# Fitting an antibody to an acidic site on a gamma-glutamylcyclotransferase-like protein

This site posed a mixed chemical problem: loops rich in aspartate and glutamate ran alongside aromatic side chains. A binder had to cover the rings without stripping the nearby carboxylates of water and leaving them unpaired. The target was a gamma-glutamylcyclotransferase AIG2-like domain-containing protein from Rhodobacterales, and the binder was an antibody Fv.

Target sequence: MTLLFVYGTLTTTADHPMGALLRRHASSLGQGTIRARLYLIDDPDDPGQNAYPGALPSPDPDDRVHGELHRVHDPDAVFGSLDDFEGCSPDWPEPHEYLRRTIEVILHDGTRHDAECYLYTWDVSTAQPLPEGRFSDVAPDVR

Starting Fv: VH: QVQLVQSGAEVKKPGASVKVSCKAFGYTNLGRPWHWVRQAPGQGLEWVGWINLASGETNYAQKFQGRVTMTRDTSISTAYMELSRLRSDDTAVYYCARNTVPRTRKLIWGQGTMVTVSS VL: DIQMTQSPSSVSASVGDRVTIACRASESVMDLVNWYQQRPGKAPQLLIYAASRLESGVPSRFSGSGSGTDFTLTINSLQPEDFATYYCQQGLRARLTFGGGTKLEIK

Predicted structure:
């Protein structure tokens, strides 16, 4: 049994088809946080409406990224698909933009769990910090 | 906004080699795969391979193993594809295309380079 | 490699018609399918990415749907400029694969 923490595209609120696929093969353990900094990646290759989140582990205990914890029922199949989707399977060249790593999750009930998480690995020096540790990929306000 | 600009049309004899270039203008992520895709006259689109400009790592379609070499020059954000031992059925338009953000897998395409192989 | 099967290989239709083109992947590609239009004598142009997202500048009469293995491109109210060849392409794997194309001809 393997746990997965999601904080971006795969979350319930993002309502992405891959998130729906994950939830068909997993049971929710609820909302929680990881000790990380969250950044908004506004990639020049696809500027504007398609910004995406990247979380990096942080030594600062005040840095929290909010997300969902799932128990994955068929981890070999599900992670095979998710590694392809995140671009970090062997099919994709290194350096991978995301890597799947174990990180401690604290659920709202205070319980602690080690879970897999797709963490961002590229440079964030020019990326916008999201200090609230929350991402939404619902349509941004377009004036 | 990234724009991919390819080298001009080439006419080659059978047995020769051709080297096509693809240069990015504007900001680009060198760590994403740059693909080469070709289209023979009246035919569909055929993947040739990819190169990662950051690492130099390559992956070729089996059909082209041993005849294709992909290289790069990171200082000018340029990818190259060289196809050797040309034959008439290598006549095609050769496109470069690069992956963008991982969530959408949208590709940015170059304008294409016509390579004609004739006796 | 993931095989992409397009159907039909050709369609005859009239201006104003609704046309649906299907694409089936040999294994799940999630929503990571792109659709291209290629007009005669021109390079392919992106219409739809991520199965259903319309590329900037593409008319709203084009739409895409599907996830997993089964995808469709729909053209509502065909215009004269829509007579072209259409290709699907999976982008889940870095080793890209394309459908065989669907030629849309004027009736």
């Amino acid at each position: 049994m393997t746990l997965l923490f999601v904080y971006g595209t795969l979350t319930t609120t993002a309502d992405h088809p891959m998130g729906a696929l994950l939830r068909r093969h997993a049971s929710s353990l609820g909302q929680g946080t990881i000790r990380a900094r969250l950044y908004l990646i506004d990639d020049p290759d696809d500027p504007g409406q398609n910004a995406y989140p990247g979380a990096l582990p942080s030594p600062d205990p005040d840095d929290r990224v909010h997300g969902e914890l799932h128990r994955v029922h068929d981890p070999d199949a599900v992670f095979g698909s998710l590694d392809d989707f995140e671009g970090c399977s062997p099919d994709w060249p290194e350096p991978h933009e995301y890597l799947r790593r174990t990180i401690e999750v604290i659920l709202h009930d205070g319980t602690r769990h080690d879970a897999e998480c797709y963490l961002y690995t590229w440079d964030v020096s020019t990326a916008q910090p999201l200090p609230e540790g929350r991402f939404s990929d619902v349509a941004p306000d377009v004036r | 906004q990234v724009q991919l600009v390819q080298s001009g049309a080439e006419v080659k004899k059978p047995g020769a080699s051709v080297k096509v270039s693809c240069k990015a203008f504007g900001y680009t992520n060198l760590g994403r795969p740059w693909h080469w895709v070709r289209q023979a006259p009246g035919q569909g689109l055929e993947w040739v391979g990819w190169i990662n400009l950051a690492s130099g790592e390559t992956n070729y379609a089996q059909k082209f193993q041993g005849r294709v070499t992909m290289t790069r020059d990171t200082s000018i954000s340029t990818a190259y594809m060289e196809l050797s031992r040309l034959r008439s059925d290598d006549t095609a338009v050769y496109y470069c295309a690069r992956n963008t953000v991982p969530r959408t897998r949208k590709l940015i395409w170059g304008q294409g380079t016509m390579v004609t192989v004739s006796s | 490699d993931i095989q992409m099967t397009q159907s039909p290989s050709s369609v005859s239709a009239s201006v104003g018609d609704r046309v649906t083109i299907a694409c089936r992947a040999s294994e799940s590609v999630m929503d990571l399918v792109n659709w291209y239009q290629q007009r005669p004598g021109k390079a392919p142009q992106l219409l739809i990415y991520a199965a259903s997202r319309l590329e900037s500048g593409v008319p709203s009469r084009f739409s895409g749907s599907g996830s997993g293995t089964d995808f469709t491109l729909t053209i509502n109210s065909l215009q004269p400029e829509d007579f072209a060849t259409y290709y699907c392409q999976q982008g889940l794997r870095a080793r890209l694969t394309f459908g065989g194309g669907t030629k849309l001809e004027i009736k």

Binder residues carry H: for the heavy chain or L: for the light chain, and target residues have no prefix. Numbering is sequential along each chain and follows no antibody scheme. All structures and outcomes here were computed, and none was checked by experiment.

## 1. H:Pro33Ala

The first candidate changed H:Pro33, which rested against Trp92 and Pro93 from CDR-H1. According to the prediction, the swap made the binder worse at holding the target. Alanine touched the same pair, but H:Arg32 lost its salt bridge to Asp45 and H:Val101 left Asp43. Proline's rigidity may have helped position its neighbours. The starting design remained the running best.

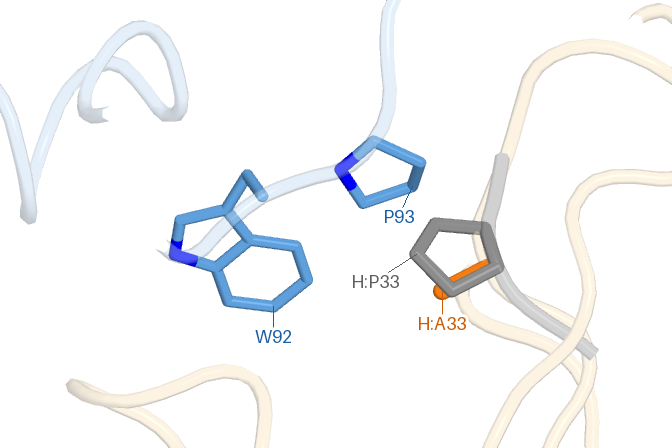
H:Pro33Ala beside Trp92 and Pro93, with the old side chain gray, the new one orange and the target's residues blue. Only one of the repeated predictions is pictured each time, with dashes for its possible hydrogen bonds; the description keeps to bonds found in a majority of the models.

## 2. L:Met30Phe

In CDR-L1, L:Met30 lay against Met18, Ser81 and Phe85. The change to phenylalanine seemed to help in the model. The ring kept all three partners and reached Leu21, while H:Thr104 and L:Tyr49 settled against Asn50. A larger, stiffer side chain probably filled this mostly hydrophobic patch better. This candidate became the running best.

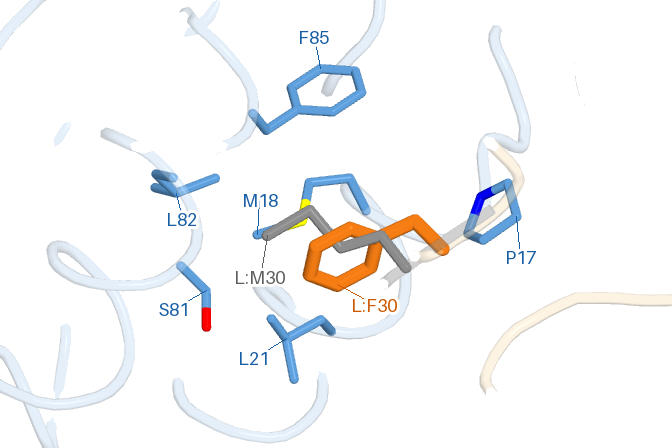
L:Met30Phe with Met18, Leu21, Ser81 and Phe85.

## 3. L:Arg93Gly

L:Arg93, in CDR-L3, leaned on Asp84 and formed a salt bridge with it. With glycine in place, predicted binding fell. The new residue only grazed Trp92. Losing the charge pair was the likely cost, perhaps along with a looser loop, and the arginine stayed.

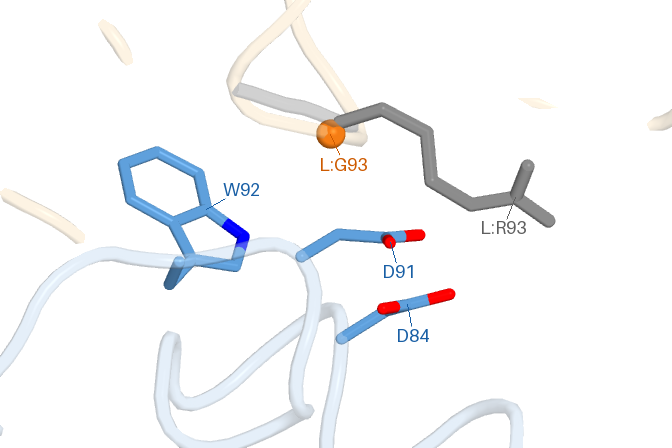
L:Arg93Gly with Asp84, Asp91 and Trp92.

## 4. H:Arg103His

H:Arg103, in CDR-H3, touched Tyr52 and paired its charge with Glu86. For computed binding to the target, histidine was neutral. It hydrogen-bonded to Glu86 and lay against Phe85 and Tyr98, so aromatic packing may have offset the lost salt bridge. The running best was unchanged.

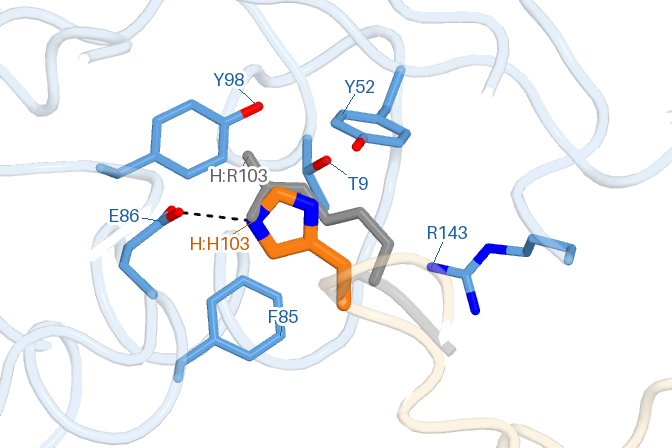
H:Arg103His among Thr9, Tyr52, Phe85, Glu86 and Tyr98.

## 5. H:Pro102Phe/H:Arg105Tyr

Two CDR-H3 residues changed together. H:Pro102 had contacted Tyr52 and Glu97, while H:Arg105 had hydrogen-bonded to the backbone of Asp84 and Phe85 and rested on Trp92. The modelled double mutant looked like a step backward.

H:Phe102 met Gly87 and Glu97. H:Tyr105 kept Trp92 and the bond to Phe85 but lost the one to Asp84. That loss may have mattered, although the effects of the two swaps could not be separated. Neither was kept.

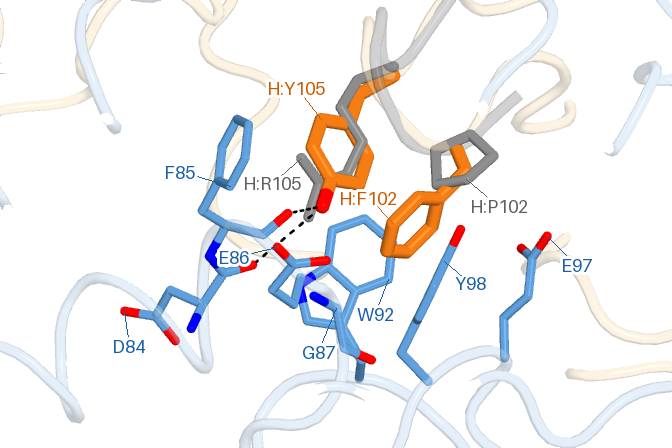
H:Pro102Phe/H:Arg105Tyr with Asp84, Phe85, Gly87, Trp92 and Glu97.

## 6. H:Asn52Tyr

H:Asn52, in CDR-H2, sat against Pro93. Predicted binding under the tyrosine swap was severely impaired. The ring spread across Pro93, Glu94 and Pro95, but H:Asn29 lost Trp122 and H:Arg32 lost its bonds to Tyr52 and Glu97. The added bulk probably displaced the neighbouring CDR-H1, and the swap was dropped.

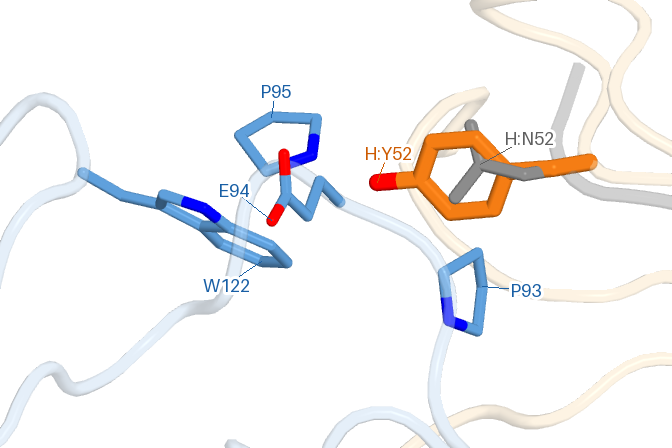
H:Asn52Tyr with Pro93, Glu94, Pro95 and Trp122.

## 7. H:Asn52Ser

The same asparagine beside Pro93 next became serine. According to the prediction, the binder was no better or worse at holding the target. Serine kept the Pro93 contact, suggesting that a small polar residue sufficed where tyrosine had been too bulky. The running best retained asparagine.

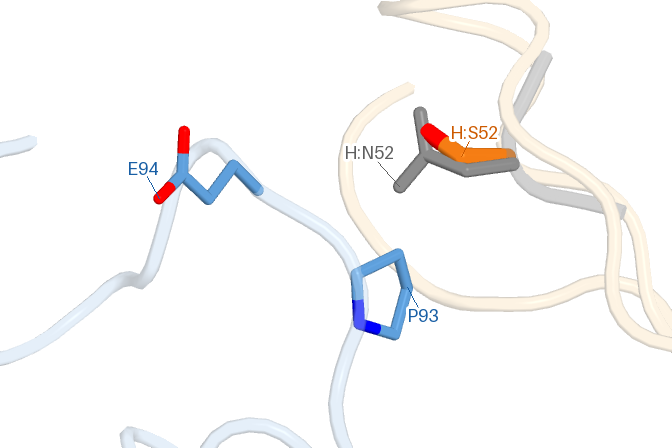
H:Asn52Ser beside Pro93 and Glu94.

## 8. H:Thr100Tyr

H:Thr100, in CDR-H3, touched Asp45. The change to tyrosine seemed to hurt modelled binding. Tyrosine contacted Asp45 and Asp46 and hydrogen-bonded to the Asp45 backbone, but H:Arg32 lost Tyr52 and Glu97, and H:Val101 lost Asp43. Making room for the ring apparently cost more than its contacts returned, and threonine stayed.

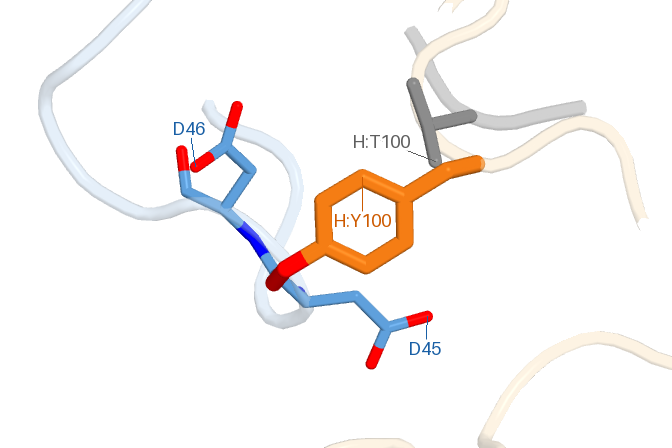
H:Thr100Tyr beside Asp45 and Asp46.

## 9. H:Arg32Gly

From CDR-H1, H:Arg32 formed salt bridges with Asp43, Asp45 and Glu97, hydrogen-bonded to Tyr52 and lay on Trp122. With glycine in place, predicted binding stayed about level.

Glycine made a backbone-to-backbone hydrogen bond with Glu94. H:Asn52 also bonded to the Glu94 backbone, H:Pro102 reached Trp122, and the H:Arg103 backbone bonded to Glu97. These gains may have compensated, and exposed salt bridges often yield little once desolvation is paid for. The swap was not carried forward.

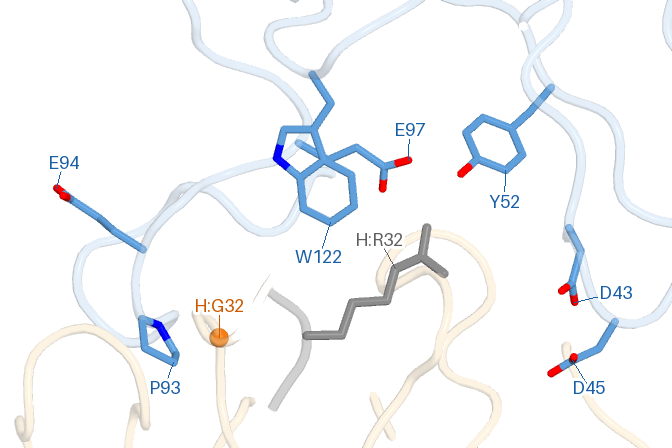
H:Arg32Gly with Asp43, Asp45, Tyr52, Glu94, Glu97 and Trp122.

## 10. H:Arg105Phe

This candidate changed only H:Arg105, the partner of Trp92 and of the Asp84 and Phe85 backbone. For predicted binding, phenylalanine was detrimental. It touched Phe85, Gly87 and Trp92 but made neither hydrogen bond. The backbone carbonyls probably favored arginine's multiple donors, a reading consistent with the earlier candidate that carried tyrosine here. Arginine was retained.

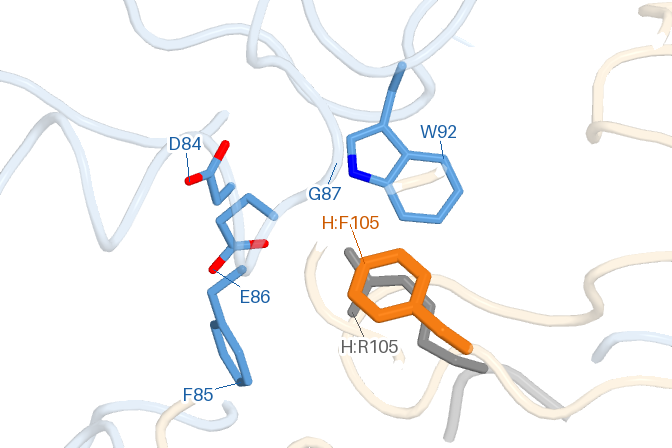
H:Arg105Phe with Asp84, Phe85, Gly87 and Trp92.

## 11. H:Pro102Ile

H:Pro102, against Tyr52 and Glu97, was now replaced on its own. In the model, the isoleucine mutant looked like an improvement. It contacted Gly87, Trp92, Glu97 and Tyr98, and new hydrogen bonds linked H:Tyr27 to Asp45, H:Arg32 to Asp42 and H:Asn52 to Glu94. The branched hydrocarbon probably fitted the space between the target's rings better than proline had. It joined L:Met30Phe in the running best.

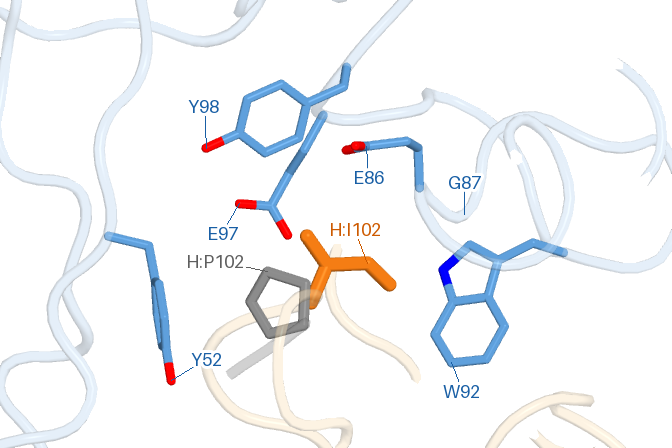
H:Pro102Ile among Tyr52, Gly87, Trp92, Glu97 and Tyr98.

## 12. H:Pro33Ala

The alanine swap was repeated on the new running best, where H:Pro33 still met Trp92 and Pro93. Computed binding to the target was impaired. Alanine again kept both partners while surrounding contacts shifted, with H:Arg32 losing Asp42 and H:Ile102 losing Gly87. The same outcome on two backgrounds pointed to a role in loop shape, and proline stayed.

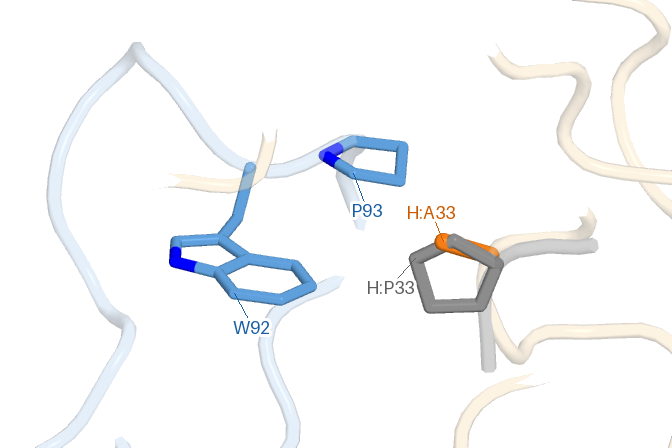
H:Pro33Ala beside Trp92 and Pro93.

## 13. H:Asn29Gly/H:Arg103His

H:Asn29, in CDR-H1, touched Trp122. H:Arg103 by now lay against Thr9, Tyr52 and Phe85, with a hydrogen bond to Thr9 and a salt bridge to Glu86. According to the prediction, the two swaps made the binder better at holding the target.

H:Gly29 had no stable target contact, whereas H:His103 sat among Tyr52, Phe85 and Tyr98 and hydrogen-bonded to Glu86. H:Thr100, H:Val101 and H:Thr104 all picked up Gln49, suggesting that CDR-H3 had reseated. Histidine alone had been neutral on an earlier background and the glycine was not tested separately, so neither could take sole credit. Both entered the running best.

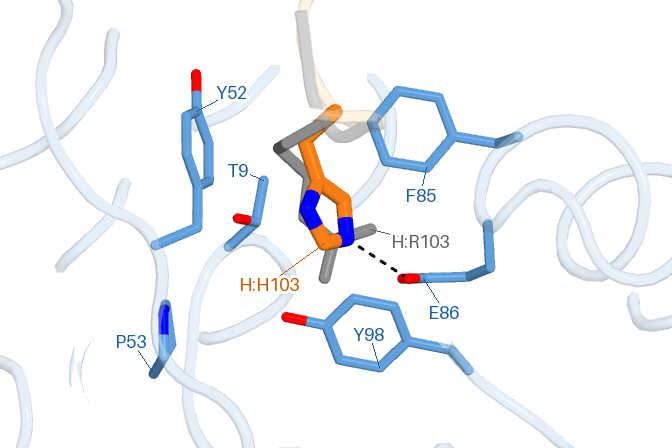
H:Arg103His among Thr9, Tyr52, Phe85, Glu86 and Tyr98.

## 14. L:Gly91Phe/L:Arg93Gly

In CDR-L3, L:Gly91 only brushed Trp92, and L:Arg93 now formed its salt bridge with Asp91. With both swaps in place, predicted binding fell sharply. L:Phe91 found no lasting partner and L:Gly93 scarcely reached Asp91 and Trp92, while H:Asn99 lost Trp92 and H:Thr100 lost its bond to Gln49. Added bulk, lost charge or both could have been responsible. The pair was discarded.

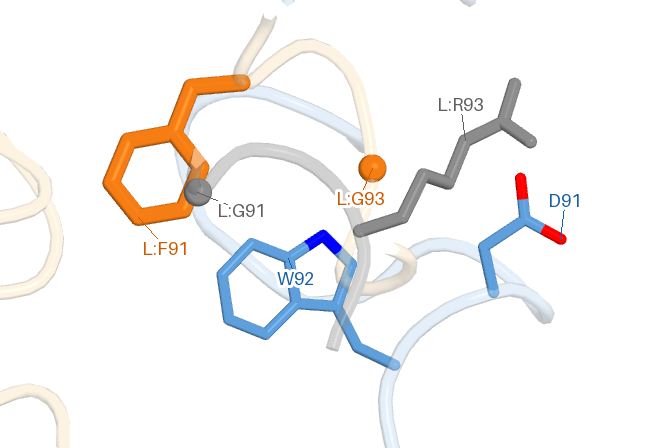
L:Gly91Phe/L:Arg93Gly beside Asp91 and Trp92.

## 15. L:Gly91Phe

L:Gly91, at the edge of Trp92, was swapped with L:Arg93 left intact. For modelled binding, phenylalanine was strongly detrimental even alone. The ring did contact Trp92, but H:Asn99 and H:Thr100 suffered the same losses as before, and H:Gly26 lost its backbone bond to Asp45. Glycine probably left room that CDR-H3 needed. The running best stood.

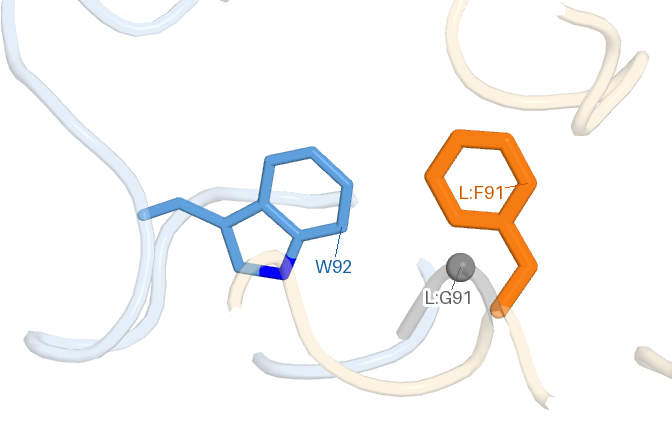
L:Gly91Phe beside Trp92.

## The final design and what the target favored

The best design overall was candidate 13, carrying H:Asn29Gly/H:Pro102Ile/H:Arg103His/L:Met30Phe. It was predicted to bind far better than the start, and its interface was modelled with confidence.

Final Fv: VH: QVQLVQSGAEVKKPGASVKVSCKAFGYTGLGRPWHWVRQAPGQGLEWVGWINLASGETNYAQKFQGRVTMTRDTSISTAYMELSRLRSDDTAVYYCARNTVIHTRKLIWGQGTMVTVSS VL: DIQMTQSPSSVSASVGDRVTIACRASESVFDLVNWYQQRPGKAPQLLIYAASRLESGVPSRFSGSGSGTDFTLTINSLQPEDFATYYCQQGLRARLTFGGGTKLEIK

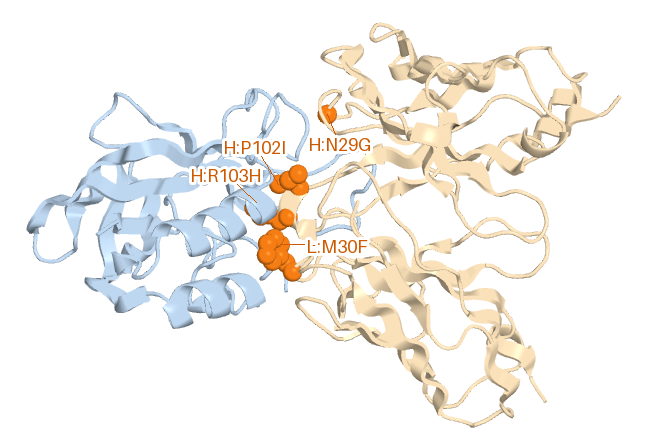
The whole final complex, with the target pale blue, the binder pale orange and the side chains that differ from the start as orange spheres.

The predictions favored an interface centred on CDR-H3, with hydrophobic side chains matched to the target's aromatic patches: isoleucine at H:102 against Trp92 and Tyr98, supported by phenylalanine at L:30 against Met18 and Phe85. H:103 accepted either arginine or histidine as a partner for Glu86, with histidine coming out ahead only in the candidate that also carried H:Gly29.

Among the polar contacts, they favored arginine at H:105 for the Asp84 and Phe85 backbone, and at L:93 for Asp84 or Asp91. The salt bridges of H:Arg32 appeared replaceable, so an acidic surface did not make every positive charge essential.

The predictions also favored keeping proline at H:33, a small polar residue at H:52, threonine at H:100 and glycine at L:91. They argued against aromatic rings at those last three positions, where each ring gained contacts of its own while other parts of the binder lost theirs.